The DUF2490 domain-containing protein posed a problem of mixed chemistry: its site spreads across β-strands and neighbouring loops, where greasy side chains lie among asparagines and tyrosine hydroxyls. A binder must cover the former without burying the latter unpaired. Every structure and outcome here reflects a computer's prediction, not a laboratory measurement.

Target sequence: MKKLIIMTLFVFTCLVAKAQKADQFNSWWYYSGKYRLTEKFNIQTLYSWSRHDFIKKWQQSKLRLGASYDYLKNISFGAGYEWVVLFPYGAHPVPEKRTEHRIYEQFSIKSKIKTVSVSYGMLLEHRIMENRTRHRLRLIFGAKMPIIRSKEGETKLGVSFFNQVFLDIDKYANGNHFRQNRVYGAFDIPINKALTTSLGYMNQYIIINDNRIENDHTLMVGFFHKLDLRKKD

Starting binder, the first baseline: EKEDKKEKKIIKKALKVIKRILKLLFKKFKKQSKKYKNDGSTNYFIRFLEFQLKFFELMLDKFEKDKKKKKKKKKKQ

Folding the sequences together gives this model.
Amino acid sequence: MKKLIIMTLFVFTCLVAKAQKADQFNSWWYYSGKYRLTEKFNIQTLYSWSRHDFIKKWQQSKLRLGASYDYLKNISFGAGYEWVVLFPYGAHPVPEKRTEHRIYEQFSIKSKIKTVSVSYGMLLEHRIMENRTRHRLRLIFGAKMPIIRSKEGETKLGVSFFNQVFLDIDKYANGNHFRQNRVYGAFDIPINKALTTSLGYMNQYIIINDNRIENDHTLMVGFFHKLDLRKKD
Amino acid sequence: EKEDKKEKKIIKKALKVIKRILKLLFKKFKKQSKKYKNDGSTNYFIRFLEFQLKFFELMLDKFEKDKKKKKKKKKKQ
């Protein structure tokens, strides 16, 4: 059962990538931190650095700072802020740099099916742009499992997958709420108890306007950092 | 034991709420697809929503199976 689920997810990722029309090749380099302050409170950080044309041109820089509350072991709520600088693809110099401020609220639930860790999240974003504010919902499914374990049961190599569907709450002129979808697959390599590196691929399907669809093939290089900063009582 | 029972009840409720939200979204966007003559982009997104809904149904089925196994184990004792 677990092999079938992972193989199905992998095949699905490949099929999505093959079906796309207009292609761009990008890379995302990112740090994601989770710092436990108490039994229920965590600080969330993220920094990402994204490049058009693999590594040649700026695409996006993002900084996230937030907090999460573990209502139950498997259920958490979160909120935070993102600062995002975007460089649209085009001729040099880039004709237009855009800055966004995002305030978000999130809900997540996670479970484990044998060795497969699964999660589902809902993230509501309030995107404050130069001329307007828009509201967006992300529906996020994730799964990961170990592939290679040590004799002590520690993961040496794992795989992860997620799918994000982006729904704008505010309709576009054509009445459509869809703008973006992400499908991600990666290998995860724990370096130590606190740090895991990840190397993967993400497909992004983006509707730019009614006549233009962008399909991004993105190399994903990530660094996941977990710290336990709880005070001893 | 009381805490474990309360926790499982809350998790089951949360999963049911998420399933209901996904069903409502799927129903809404499937209706939108019919209105807009099976727009290719709309159908693309509907398939991912359907995938997420089917996976949640799997998670709920798994939860019910674990409850059934616990019940059988108690009866054997």

The binder laid two helices across the site. Helix 1 presented L15, I18, L22 and F29, while helix 2 presented an aromatic-rich face from Y44 to F56. All mutations below were in the binder.

## Candidate 1

The Y44Q variant was predicted to be a far worse binder than the baseline, and could not be placed reliably. Y44, in helix 2, had hydrogen-bonded to target N181 and rested against it and Y205. Glutamine can hydrogen-bond but lacks a ring, suggesting that the broad aromatic surface mattered.

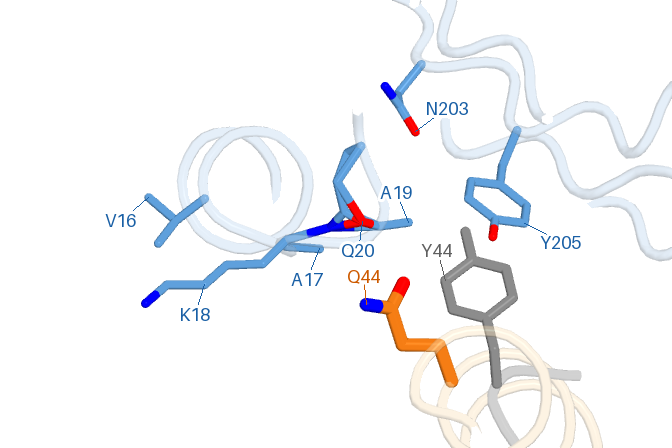
Y44Q near target Q20, N203 and Y205, with the old side chain gray, the new one orange and target residues blue. The close-ups each come from a single predicted structure, whose polar contacts are dashed; the text goes by what most predictions agree on, which may be fewer bonds.

## Candidate 2

Once L15Q, D39A, F45K and F55I were introduced, the modelled interaction weakened sharply, leaving no dependable pose. L15 had met target I109, F45 the patch around F178 and Y205, and F55 both V118 and F141; loop residue D39 only grazed target N176. Polar groups on greasy surfaces were plausible culprits, though none was isolated.

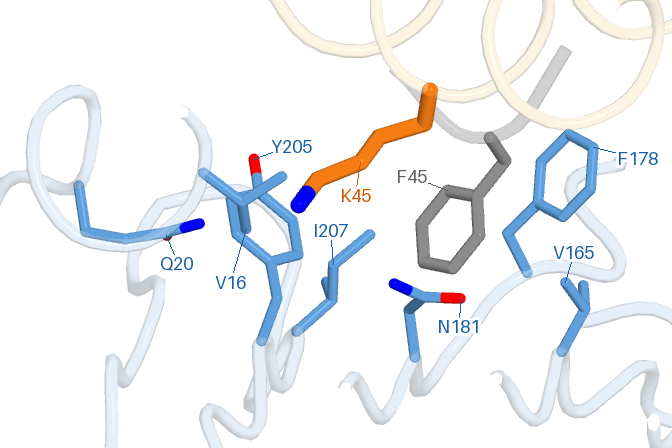
F45K, laid onto the earlier pose, near target F178, Y205 and I207.

## Candidate 3

What F45W with F55W did to predicted binding was reduce it. W45 kept the phenylalanine's partners and added target V165, while W55 kept target F141 but lost V118. Larger rings on helix 2 perhaps fitted less neatly.

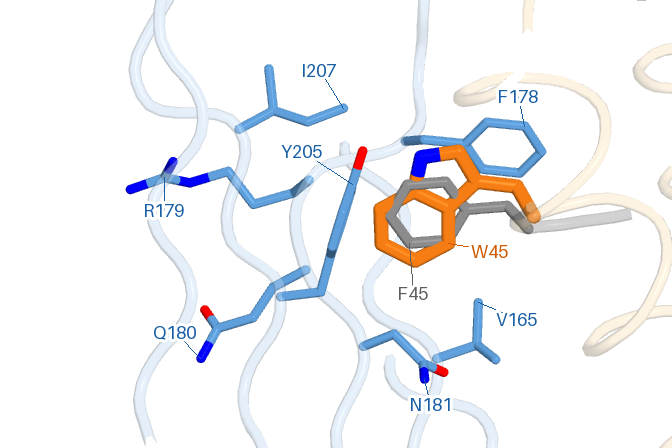
F45W among target V165, F178, Y205 and I207.

## Candidate 4

Predicted affinity following Q52H turned out higher, making this the baseline. Midway along helix 2, histidine kept glutamine's hydrogen bonds to target Y120 and N163 and its packing against Y120, L139 and F141. The bond to the L139 backbone disappeared, as did binder contacts from L49 to target V165 and M59 to V118. The contacts alone did not explain the gain, but a rigid polar ring may suit this partly greasy spot.

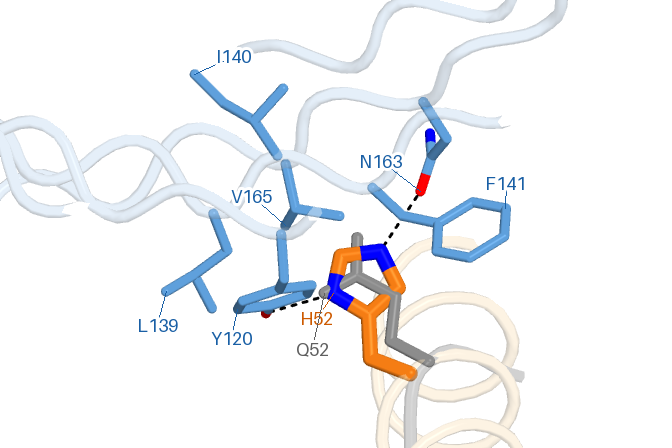
Q52H among target Y120, L139, F141 and N163.

## Candidate 5

The variant with I21K, Q32K, F45A and F56Y was a far worse predicted binder, without a credible placement. I21 had covered target M122, Q32 had bonded to the G175 backbone, F45 had spanned F178 to I207, and F56 had leaned on Y120. Replacing I21 with a charged residue might have been costly, but the effects were inseparable.

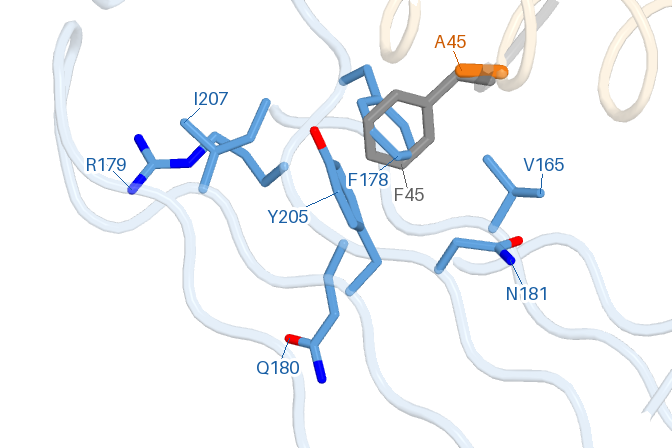
F45A near target F178, Y205 and I207.

## Candidate 6

With F29W, F45P, F55L and F56A, the computed interaction weakened greatly. On the target, W29 retained only F178, P45 only Y205 and L55 only F141, while A56 lost Y120. Helix 1 gained contacts around target L72 but let go of F107 and M122. Proline, lacking a backbone NH, may also have distorted helix 2.

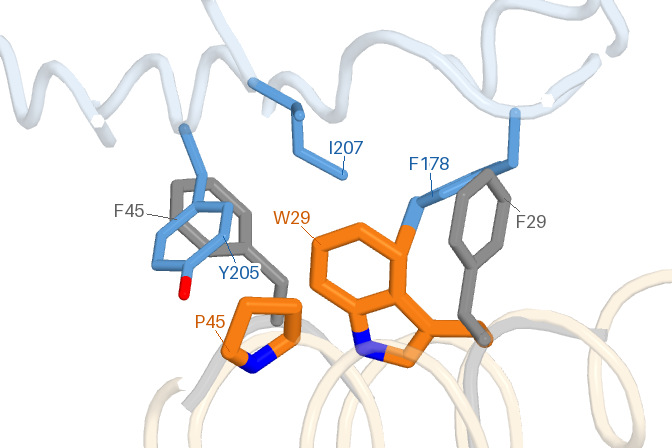
F45P and F29W near target F178, Y205 and I207, with the old binder laid onto the new pose.

## Candidate 7

L25I with F45H reduced predicted binding. In helix 1, L25 had sat against target L167, which isoleucine merely brushed. H45 kept target F178, N181 and Y205 but lost Q180 and I207, and binder I18 slipped off target Y120 and M122. Thinner hydrophobic coverage probably contributed.

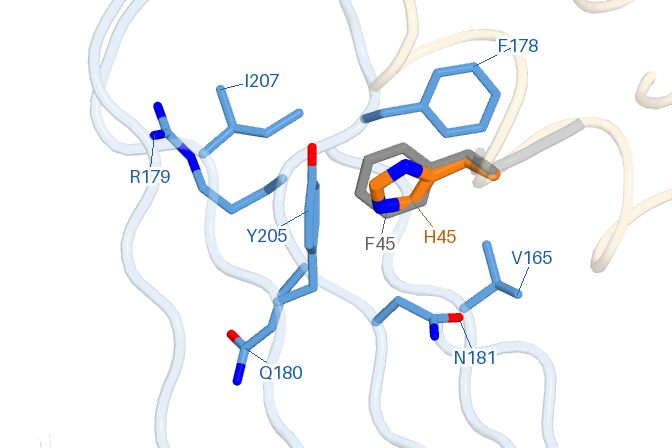
F45H near target F178, N181, Y205 and I207.

## Candidate 8

Expected affinity following F45K and F55W turned out far lower, and the binder's position became uncertain. F45 had covered the target's F178 patch, and F55 its V118 and F141. F55W had retained a pose in candidate 3, so suspicion fell on the charge at 45, although the backgrounds differed.

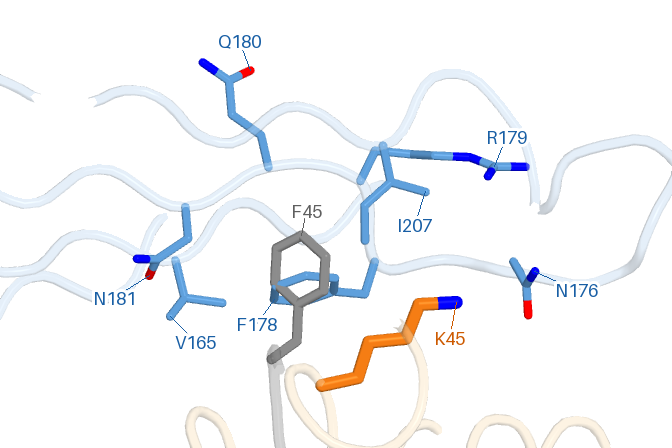
F45K near target V165, F178 and I207.

## Candidate 9

The K30E and L49M variant was modelled as a worse binder than the baseline. Position 30 had no lasting target contact either way, while methionine at 49 traded target F178 for L139. That shift, or the charge reversal on helix 1, could have been responsible.

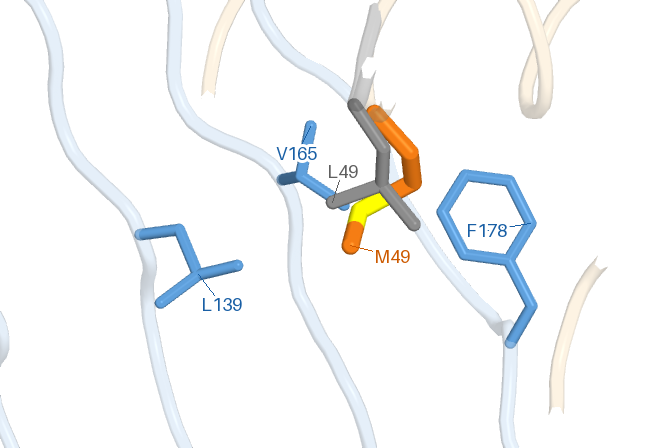
L49M near target L139, V165 and F178.

## Candidate 10

Once I21M, F29V, S41Q and M59S were introduced, the predicted interaction weakened. M21 barely reached target M122, V29 kept F178 but lost L167 and H177, and S59 gave up faint contacts with S111 and I113. Q41 moved from target Y205 to I207 and I213. Helix 1's reduced coverage was a likely cost.

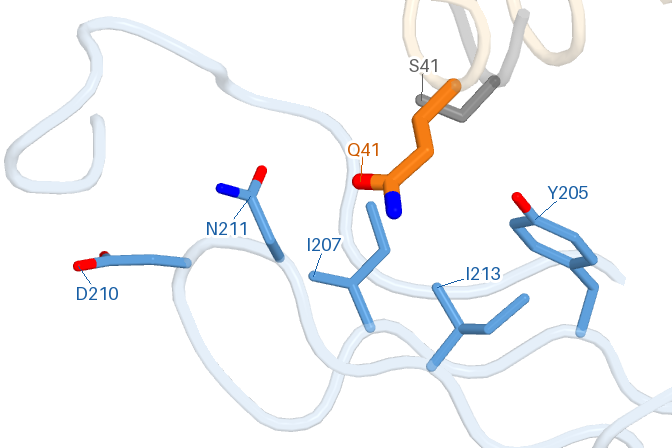
S41Q near target Y205, I207 and I213.

## Candidate 11

Together, D4E, F29L, F48V and K65E reduced computed binding. Positions 4 and 65 stayed clear of the target. L29 held only target F178, while V48 kept N181 and exchanged N163 and V183 for V165. Smaller aliphatic groups apparently could not match the rings' reach.

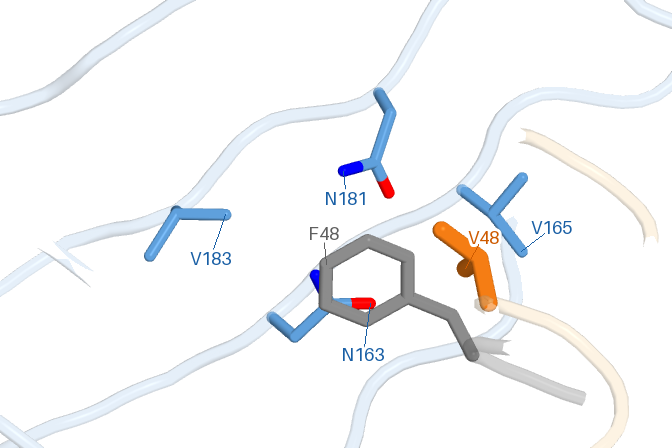
F48V near target N163, V165, N181 and V183.

## Candidate 12

Predicted affinity following L22F turned out lower. The ring kept leucine's partners, target Y120 and L139, and added M122. However, binder I18 lost target Y120 and I21 lost M122, suggesting that the extra bulk displaced its helix 1 neighbours.

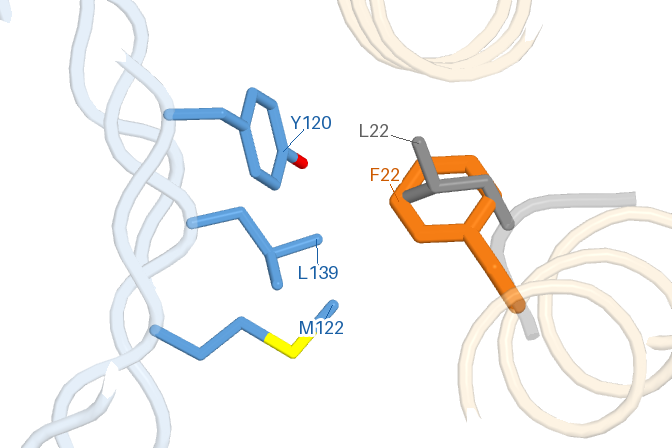
L22F against target Y120, M122 and L139.

## Candidate 13

The variant carrying L22N, Y36G, F48V and F55M was expected to bind worse than the baseline. N22 replaced hydrophobic packing with a hydrogen bond to target Y120, and G36 lost a faint contact with N174. V48 again left target N163 and V183, and M55 lost V118. The new bond probably could not repay the lost packing.

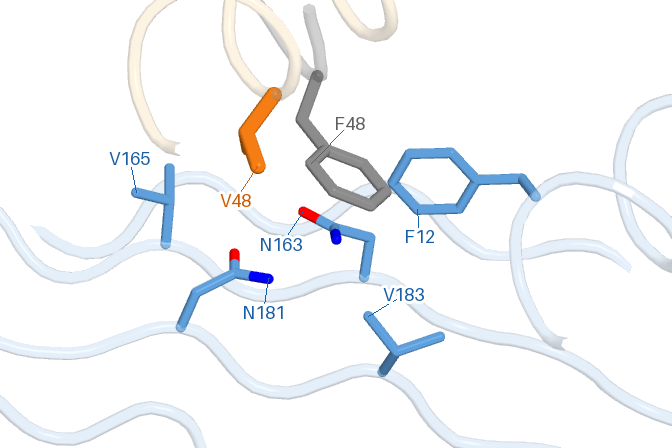
F48V near target F12, N163, N181 and V183.

## Candidate 14

Once Q32R and F56V were introduced, the modelled interaction strengthened greatly, and both entered the baseline. Q32, late in helix 1, had bonded to the backbone of target G175; arginine also bonded to that of N174 and lay against N176. Its length and multiple donors suit exposed loop carbonyls. V56 still met target Y120, while binder H52 gained target I140 and V165, and L58 gained I113. Neither mutation could claim sole credit.

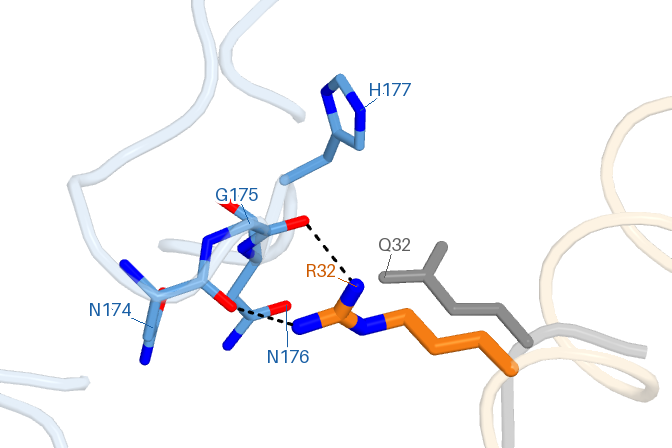
Q32R beside target N174, G175 and N176.

## Candidate 15

H52Y reduced predicted binding drastically, and no trustworthy pose remained. H52 had bonded to target Y120 and N163 while enclosed by L139, I140, F141 and V165. Tyrosine was probably too long to fit there and preserve those bonds.

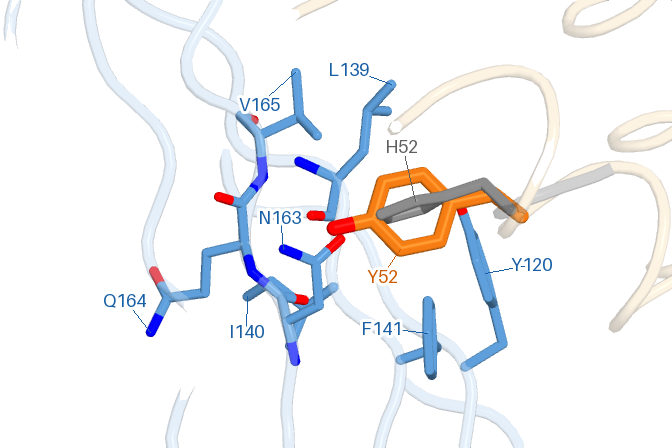
H52Y, laid onto the earlier pose, among target Y120, L139, F141 and N163.

## Candidate 16

Computed affinity following K28Y turned out essentially unchanged, so the baseline stood. Either residue at this helix 1 position only skimmed target H177. Binder R32 lost its contacts with target N174 and N176 without evident penalty, cautioning against crediting them for the earlier gain.

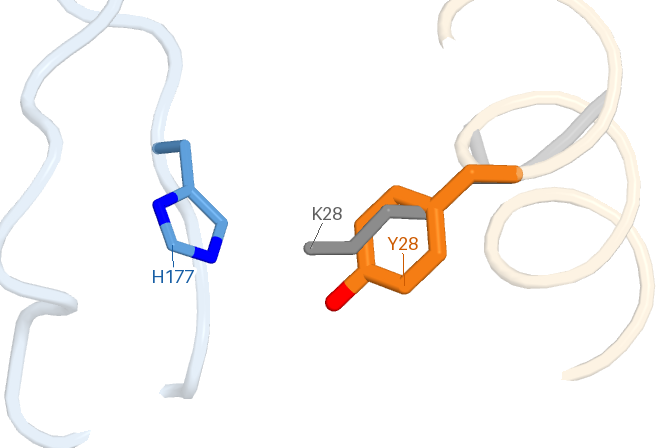
K28Y beside target H177.

## Candidate 17

The variant with S41Q, F45A, F55M and K62H was predicted to bind better, and became the baseline. Q41 turned serine's glancing contacts into packing on target I207 and I213 and bonded to the D210 backbone. H62 kept target I113 and added a bond to the K112 backbone. A45 retained only target F178, which binder Y44 now also reached, and M55 only F141. New anchors at both ends of helix 2 may have offset the smaller side chains. S41Q, F45A and F55M had each appeared in losing combinations, so context evidently mattered.

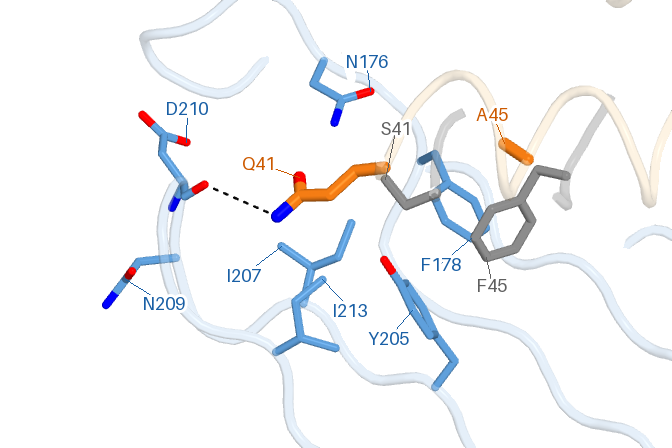
S41Q and F45A near target F178, I207, D210 and I213.

## What the predictions favor

Candidate 17 was the best overall, carrying Q32R, S41Q, F45A, Q52H, F55M, F56V and K62H. It had a confidently modelled interface and was predicted to bind far better than the start.

Final sequence: EKEDKKEKKIIKKALKVIKRILKLLFKKFKKRSKKYKNDGQTNYAIRFLEFHLKMVELMLDHFEKDKKKKKKKKKKQ

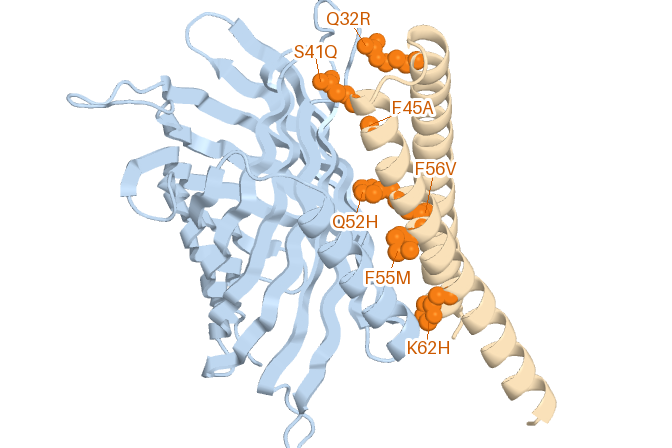
The final complex, with the target pale blue, the binder pale orange and side chains differing from the start as orange spheres.

The predictions favored a compact polar ring at binder position 52, pairing with target Y120 and N163, and tyrosine at 44 against target N181 and Y205. They favored hydrophobic residues at 15, 18, 21, 22 and 25 along helix 1, and phenylalanines at 29 and 48, although much of that evidence came from combined mutations. At the margins, the best design used R32, Q41 and H62 to hydrogen-bond to target backbone.

Large rings proved dispensable at 45, 55 and 56, where alanine, methionine and valine served in the right company. The predictions argued against extra bulk at 22 and 52, against glutamine at 44 and, less directly, against lysine or proline at 45.